# Designing a nanobody against ClpS

The target is ClpS from Bacteroidota, an adaptor for the ATP-dependent Clp protease.

Target sequence: MRFHFEEDTEVLEQEEVDTGSGEQCELTVFNDDVNTFDHVIQTLIEVCRHSQEQAEQCTYIIHYKGKCAVKVGSFEELVPMRNAICDRGISAEVL

Starting nanobody: EVQLVESGGGLVEAGGSLRLSCVASGLTFSNYVMAWFRQVPGQEREFVSHIFWRSGSTYYADSVKGRFTISRDNAKNAMYLQMNELKPDDTAVYYCAALYAPGDTGGMRNARYFWGQGTQVTVSS

Predicted complex (target, then binder):
């Protein structure tokens, strides 16, 4: 987690990341040449709670356009999802 | 052998409509994502729309959303692109494409496309 900071103590992390109540962030997944379509699809189903159809569409959009916003929500809501996707070897960011 | 044949292109005035067709031989569409791409000379091919053949799920590029409709006809093994409210910027060669649905093709870098030869669409102002 890279938003720790400061202010210089653990307390400061809560002050740095207050995007809390609004749905103003997007969880974006990026293309890479390593992962299979099936692996990305299954990851979106499990982590983002996509239906099979949603996951398939997003995965092909990632392929065509290099990226796809797969979830919208608060930073606090999306960061655990981003971390779970990245733990599976897939590039993702909260933007 | 896989062959995709587009038809239905032509010259049309701005605001008009055309319907493109793609007929396939040598493949069964149900295992594919079928797509339309377009290309203006000197530019890379641009994604227009796709349809997952089995589910019927569709997706559109922002530039055509609301104006173009992709559809399928299982009995004829054919895909269509209904193009309404055509603009001069829609002028391009339109290509039918087949991309294997998830399964045996391996990774996303190994995505294999079958392409038609294209049909010209020209929209005059």
């Amino acid at each position: 987690m890279r938003f720790h900071f400061e202010e210089d103590t653990e307390v400061l992390e809560q002050e740095e990341v207050d995007t809390g109540s609004g749905e103003q962030c997007e969880l974006t997944v990026f293309n890479d040449d390593v992962n299979t379509f099936d692996h990305v699809i299954q990851t979106l189903i499990e982590v983002c709670r996509h239906s099979q159809e949603q996951a398939e569409q997003c995965t092909y959009i990632i392929h065509y356009k290099g990226k796809c916003a797969v979830k919208v929500g608060s930073f606090e809501e999306l960061v655990p999802m981003r971390n779970a996707i990245c733990d599976r070897g897939i590039s993702a960011e909260v933007l | 052998e896989v062959q995709l044949v587009e038809s239905g292109g032509g010259l049309v005035e701005a605001g008009g409509s055309l319907r493109l067709s793609c007929v396939a031989s040598g493949l069964t569409f149900s295992n594919y994502v079928m797509a339309w791409f377009r290309q203006v000379p000197g530019q890379e091919r641009e994604f227009v729309s796709h349809i997952f053949w089995r589910s019927g799920s569709t997706y559109y590029a922002d530039s055509v959303k609301g104006r173009f409709t992709i559809s399928r006809d299982n009995a004829k093994n054919a895909m269509y692109l209904q193009m309404n409210e055509l603009k001069p910027d829609d002028t391009a060669v339109y290509y039918c494409a087949a991309l294997y649905a998830p399964g045996d093709t391996g990774g996303m870098r190994n995505a294999r496309y079958f392409w038609g030869q294209g049909t010209q669409v020209t929209v005059s102002s």

The site spans a loop around target N31–T36 and helical stretches carrying F37, D38, E56, Y60 and H63. Numbering is sequential along each chain, and swaps always refer to the binder. All structures and binding changes are a model's predictions, not measurements. Each variant is built on the running best and compared with it.

## L99S/G103D

What does L99S/G103D do in CDR3?

It is predicted to diminish binding sharply. Binder L99 lay against target Y60, and G103's backbone hydrogen-bonded to target D38. The variant cannot be placed reliably; serine may offer too little hydrophobic surface, or aspartate may repel D38.

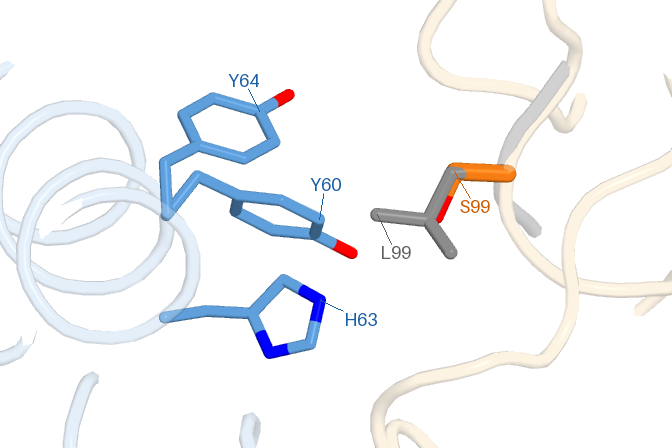
L99S near target Y60, H63 and Y64, with the old side chain gray, the new one orange and target residues blue. Here and below, any dashes link polar atoms that lie close in one sampled model; only those that persist from model to model count as bonds in the text.

## Y59W/L99A

How does Y59W/L99A compare?

It ranks far lower, with no dependable pose. In CDR2, binder Y59 rested on target I61, where tryptophan may be too bulky. Alanine at binder 99, like serine, would cover less of target Y60.

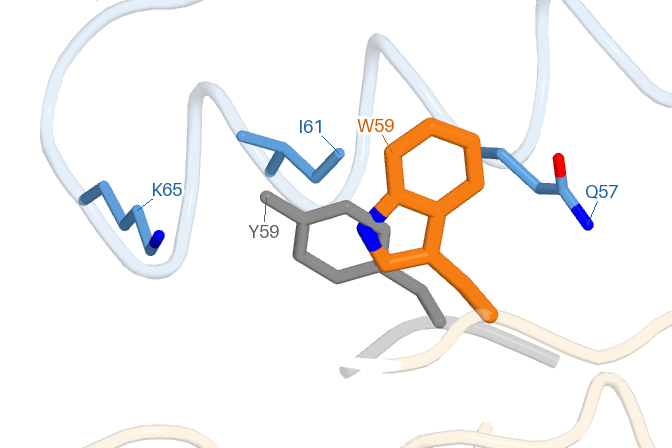
Y59W beside target Q57, I61 and K65.

## A101M/A111L

What if A101M/A111L enlarges two CDR3 alanines?

The predicted effect is negative. Binder A101 grazed target Y60, while A111 sat against target F37. The new pose is uncertain, but either longer side chain might crowd these rings.

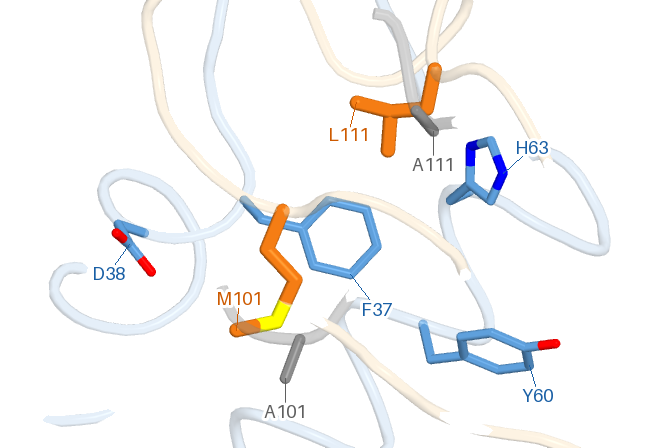
A111L and A101M with target F37, D38, Y60 and H63.

## A101L/Y113R

Where does A101L/Y113R rank?

Far lower, and its placement is unresolved. Binder Y113, in CDR3, touched and hydrogen-bonded to target H63. Losing that ring could matter, as could leucine's bulk near target Y60.

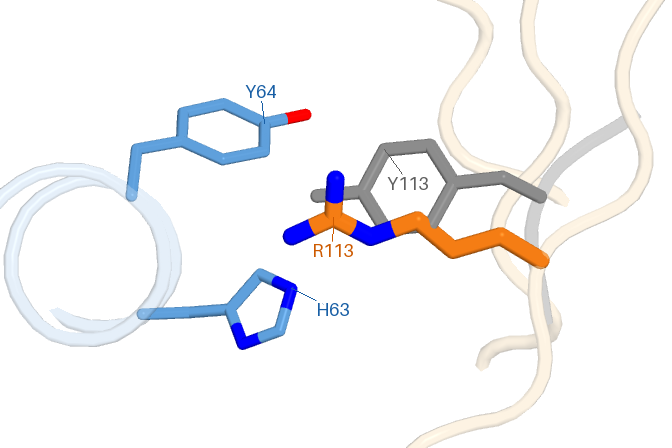
Y113R near target H63 and Y64.

## F52L/S55A/R109K

What follows from F52L/S55A/R109K, across CDR2 and CDR3?

The variant is more likely to bind, by the model, and becomes the running best. Binder L52 keeps phenylalanine's contacts with target E56, Q57 and Y60. A55 meets target E53, whereas serine had no steady partner. Where R109 touched target D33, K109 also reaches N31 and D32, making a backbone-to-backbone hydrogen bond with D32. Lysine may fit this acidic loop better while staying positive, though no swap is tested alone.

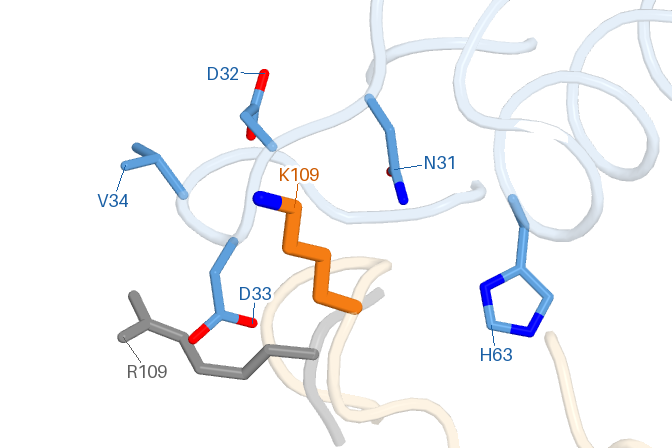
R109K with target N31, D32, D33, V34 and H63.

## L52I/Y59R/N110D

How does L52I/Y59R/N110D fare?

Predicted binding falls steeply, leaving no reliable pose. Isoleucine branches nearer the backbone than leucine and may fit target Y60 poorly. Binder Y59 lay against target I61 and K65, which could repel arginine. Binder N110 skimmed target D33, which could repel aspartate.

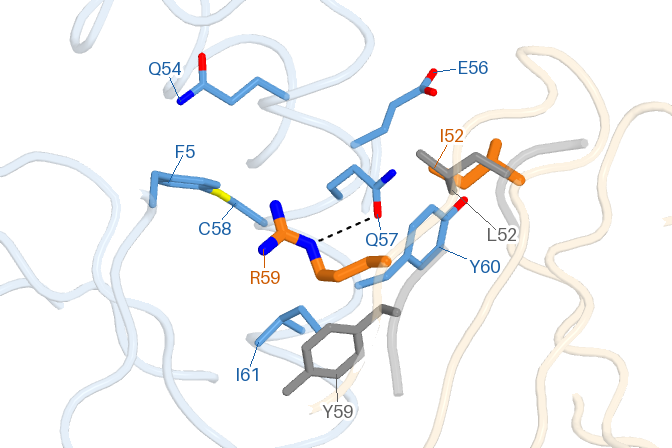
Y59R and L52I near target E56, Q57, Y60 and I61.

## A55H/Y59D/K109Q

What is the effect of A55H/Y59D/K109Q?

It is strongly negative in the model, and the pose is unsettled. Histidine may crowd target E53, aspartate removes the ring against target I61, and glutamine gives up positive charge beside target D32 and D33.

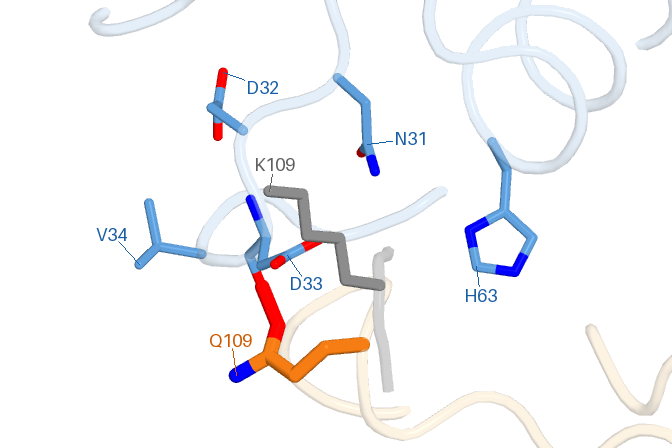
K109Q beside target N31, D32 and D33.

## Y59W/G107E

Does Y59W/G107E shift the ranking?

It ranks much lower, without a trustworthy placement. Binder G107 brushed the target's D32–N35 loop, whose acids may repel glutamate. Tryptophan may also fit poorly by target I61 and K65.

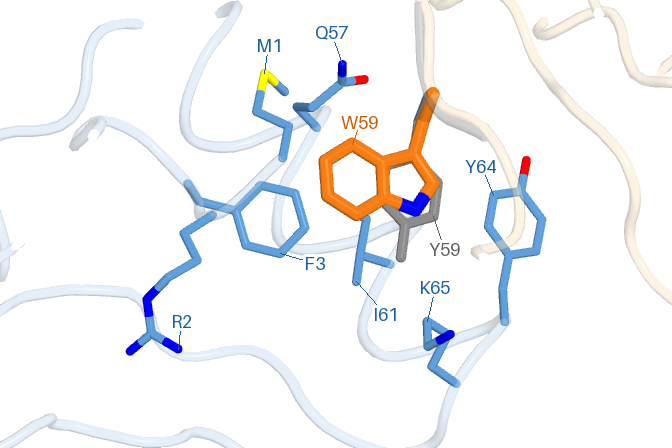
Y59W with target Q57, I61, Y64 and K65.

## A101F/Y113F

What happens with A101F/Y113F?

The variant is far less likely to bind, by the model, and its pose is unclear. Binder 113 loses its hydroxyl, the likely hydrogen-bond partner of target H63. Binder A101 lightly touched target F37 and Y60, perhaps leaving no room for a ring.

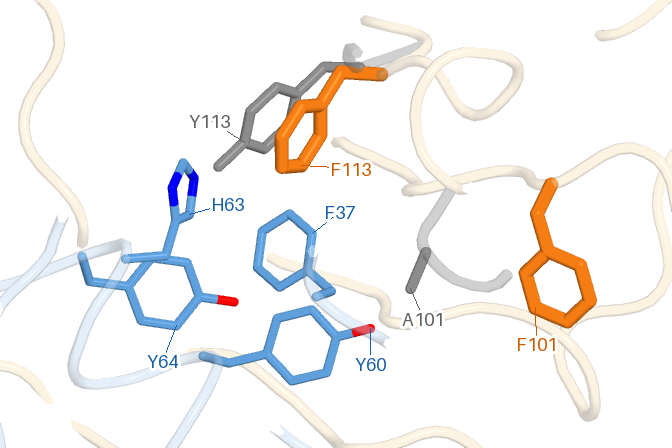
Y113F and A101F among target F37, Y60, H63 and Y64.

## A101F/G106S

And how does A101F/G106S rank?

Far lower, again without a convincing pose. Binder Y113 is intact here, which adds to the suspicion about bulk at 101. However, binder G106 grazed target N35 and T36, and serine might disturb that approach.

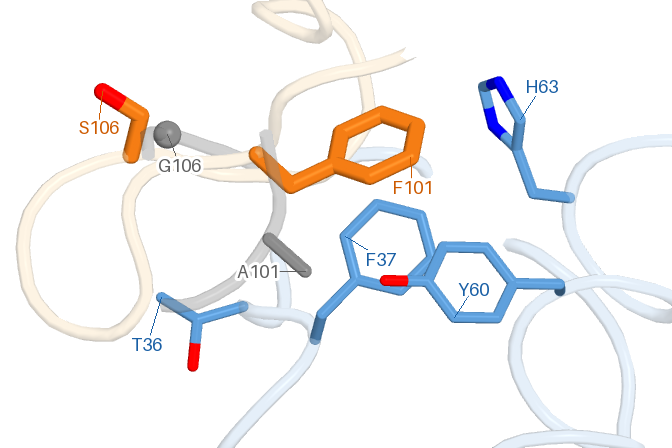
A101F and G106S with target T36, F37, Y60 and H63.

## L52A/G103R

What does the model make of L52A/G103R?

It ranks lower, and the pose shifts. Binder R103 goes beyond glycine's backbone bond to target D38, forming salt bridges with D38 and E56 and engaging F37. Binder A101 also settles against that ring. But A52 loses leucine's hold on target E56, Q57 and Y60, while binder A55, M108 and A111 leave target E53, T36 and F37, respectively. The new charge pairs apparently do not offset these losses.

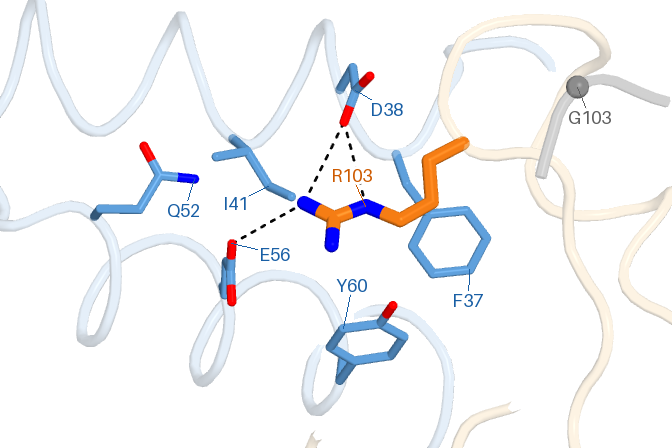
G103R with target F37, D38, E56 and Y60.

## A101P/G106T/G107N

What comes of A101P/G106T/G107N?

It is predicted to diminish binding greatly, and no pose stands out. All three binder residues touched the target only lightly. Adding proline and removing glycines may deny CDR3 the shape it needs along target D32–F37.

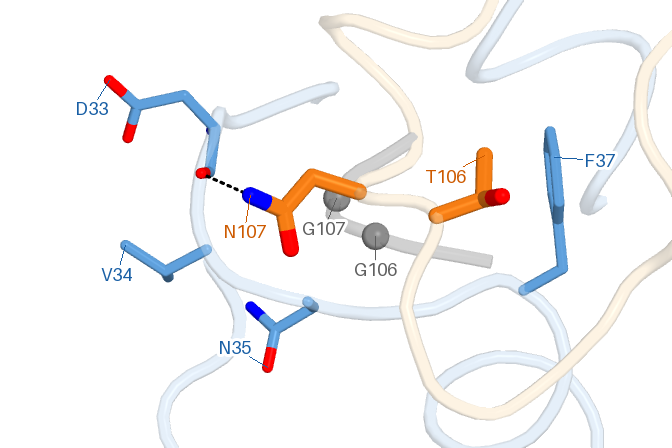
G107N and G106T beside target D33, V34, N35 and F37.

## V33I/H50T

How does V33I/H50T, in CDR1 and CDR2, compare?

The predicted effect is negative. Binder I33 keeps valine's contact with target Y60 and adds F37. T50 retains Y60 but loses histidine's hydrogen bonds to target Q57 and Y64. Binder F47 and Y59 gain contact with target Y60, and M108 with target T59, yet this packing seemingly cannot make up for replacing histidine.

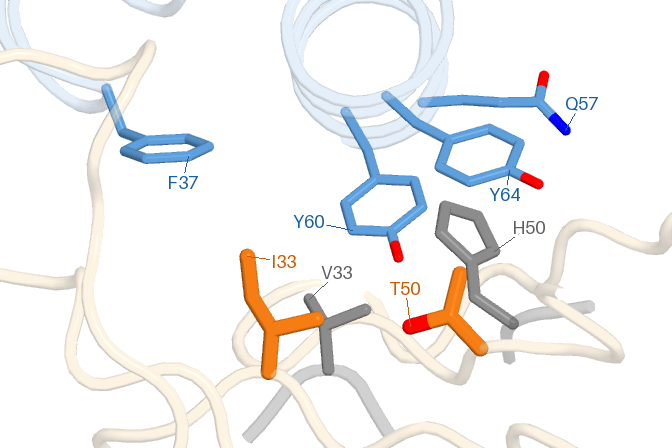
H50T and V33I with target F37, Q57, Y60 and Y64.

## L52G/G103R

Where does L52G/G103R land?

It ranks far lower, with no secure placement. It differs from L52A/G103R only at binder 52, so glycine accounts for the further drop, perhaps by loosening CDR2 or leaving a larger gap by target Y60.

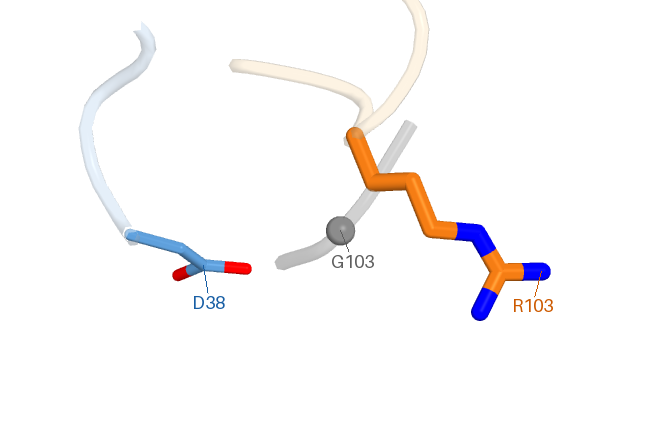
G103R beside target D38.

## Y100R/Y113W

What does Y100R/Y113W change in CDR3?

It is predicted to boost binding and becomes the running best. Binder 100 has no steady target contact before or after. W113 gives up tyrosine's interactions with target H63 and only skims Y60. Elsewhere, binder R54 gains a salt bridge to target D38, while M108 leaves target T36. The swapped residues' contacts do not explain the gain; an indirect adjustment of the loops might.

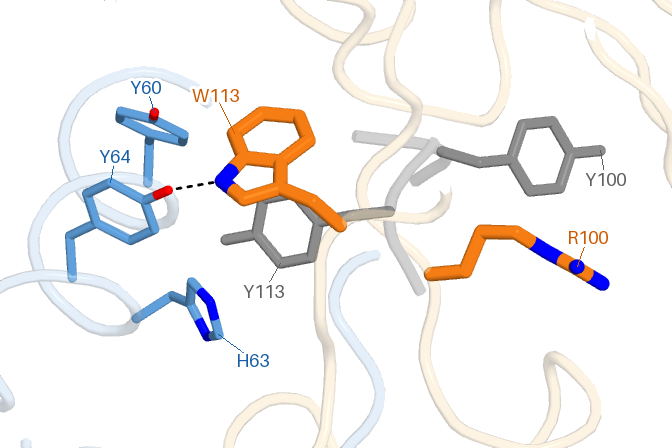
Y113W and Y100R near target Y60, H63 and Y64.

## H50D/R54A/A55R

How does H50D/R54A/A55R in CDR2 fare?

By the model, it is much less likely to bind, and its pose is undetermined. Aspartate replaces the histidine against target Y60, and R54A removes the salt bridge to target D38. Arginine at binder 55 could complement target E53, but may not fit where alanine nestled against Q52 and E53.

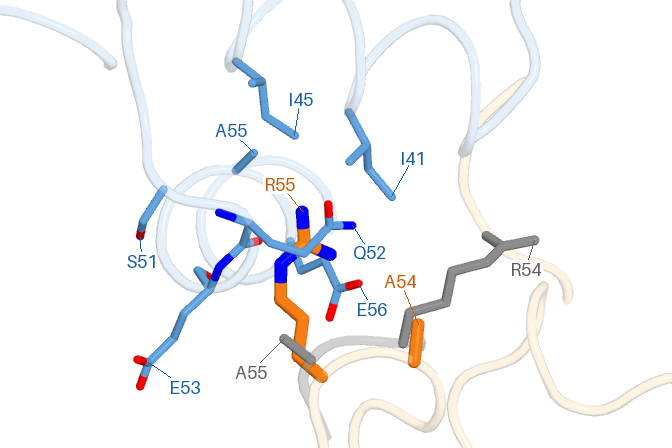
A55R and R54A near target I41, Q52, E53 and E56.

## The final design

The overall best carries F52L/S55A/Y100R/R109K/Y113W. It ranks far higher than the start, with a moderately confident predicted interface.

Final sequence: EVQLVESGGGLVEAGGSLRLSCVASGLTFSNYVMAWFRQVPGQEREFVSHILWRAGSTYYADSVKGRFTISRDNAKNAMYLQMNELKPDDTAVYYCAALRAPGDTGGMKNARWFWGQGTQVTVSS

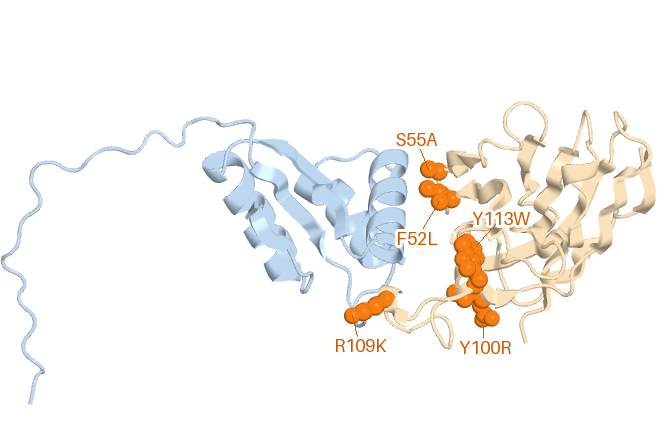
The final complex, with the target pale blue, the binder pale orange and side chains that differ from the start as orange spheres.

## What ClpS wants from a binder

The predictions favor hydrophobic and aromatic cover for target F37 and Y60. Binder V33, H50 and L52 meet Y60, M108 and A111 meet F37, and W53 and L99 touch both. Binder M108 also reaches target V40, T59, I62 and H63.

Around this core, they favor positive side chains near acids: binder R54 at target D38, and K109 at target D32 and D33. Binder S57 hydrogen-bonds to target E53, while the backbones of binder 54, 55, 108 and 109 add further hydrogen bonds.

Because swaps always came in groups, the cautions are tentative. The predictions favor keeping binder H50, L52, Y59 and L99, alanine at 55 and 101, and glycine at 103, 106 and 107. They argue against acids facing acids, shrinking the side chains that cover target Y60, and adding bulk where CDR3 only skims the surface.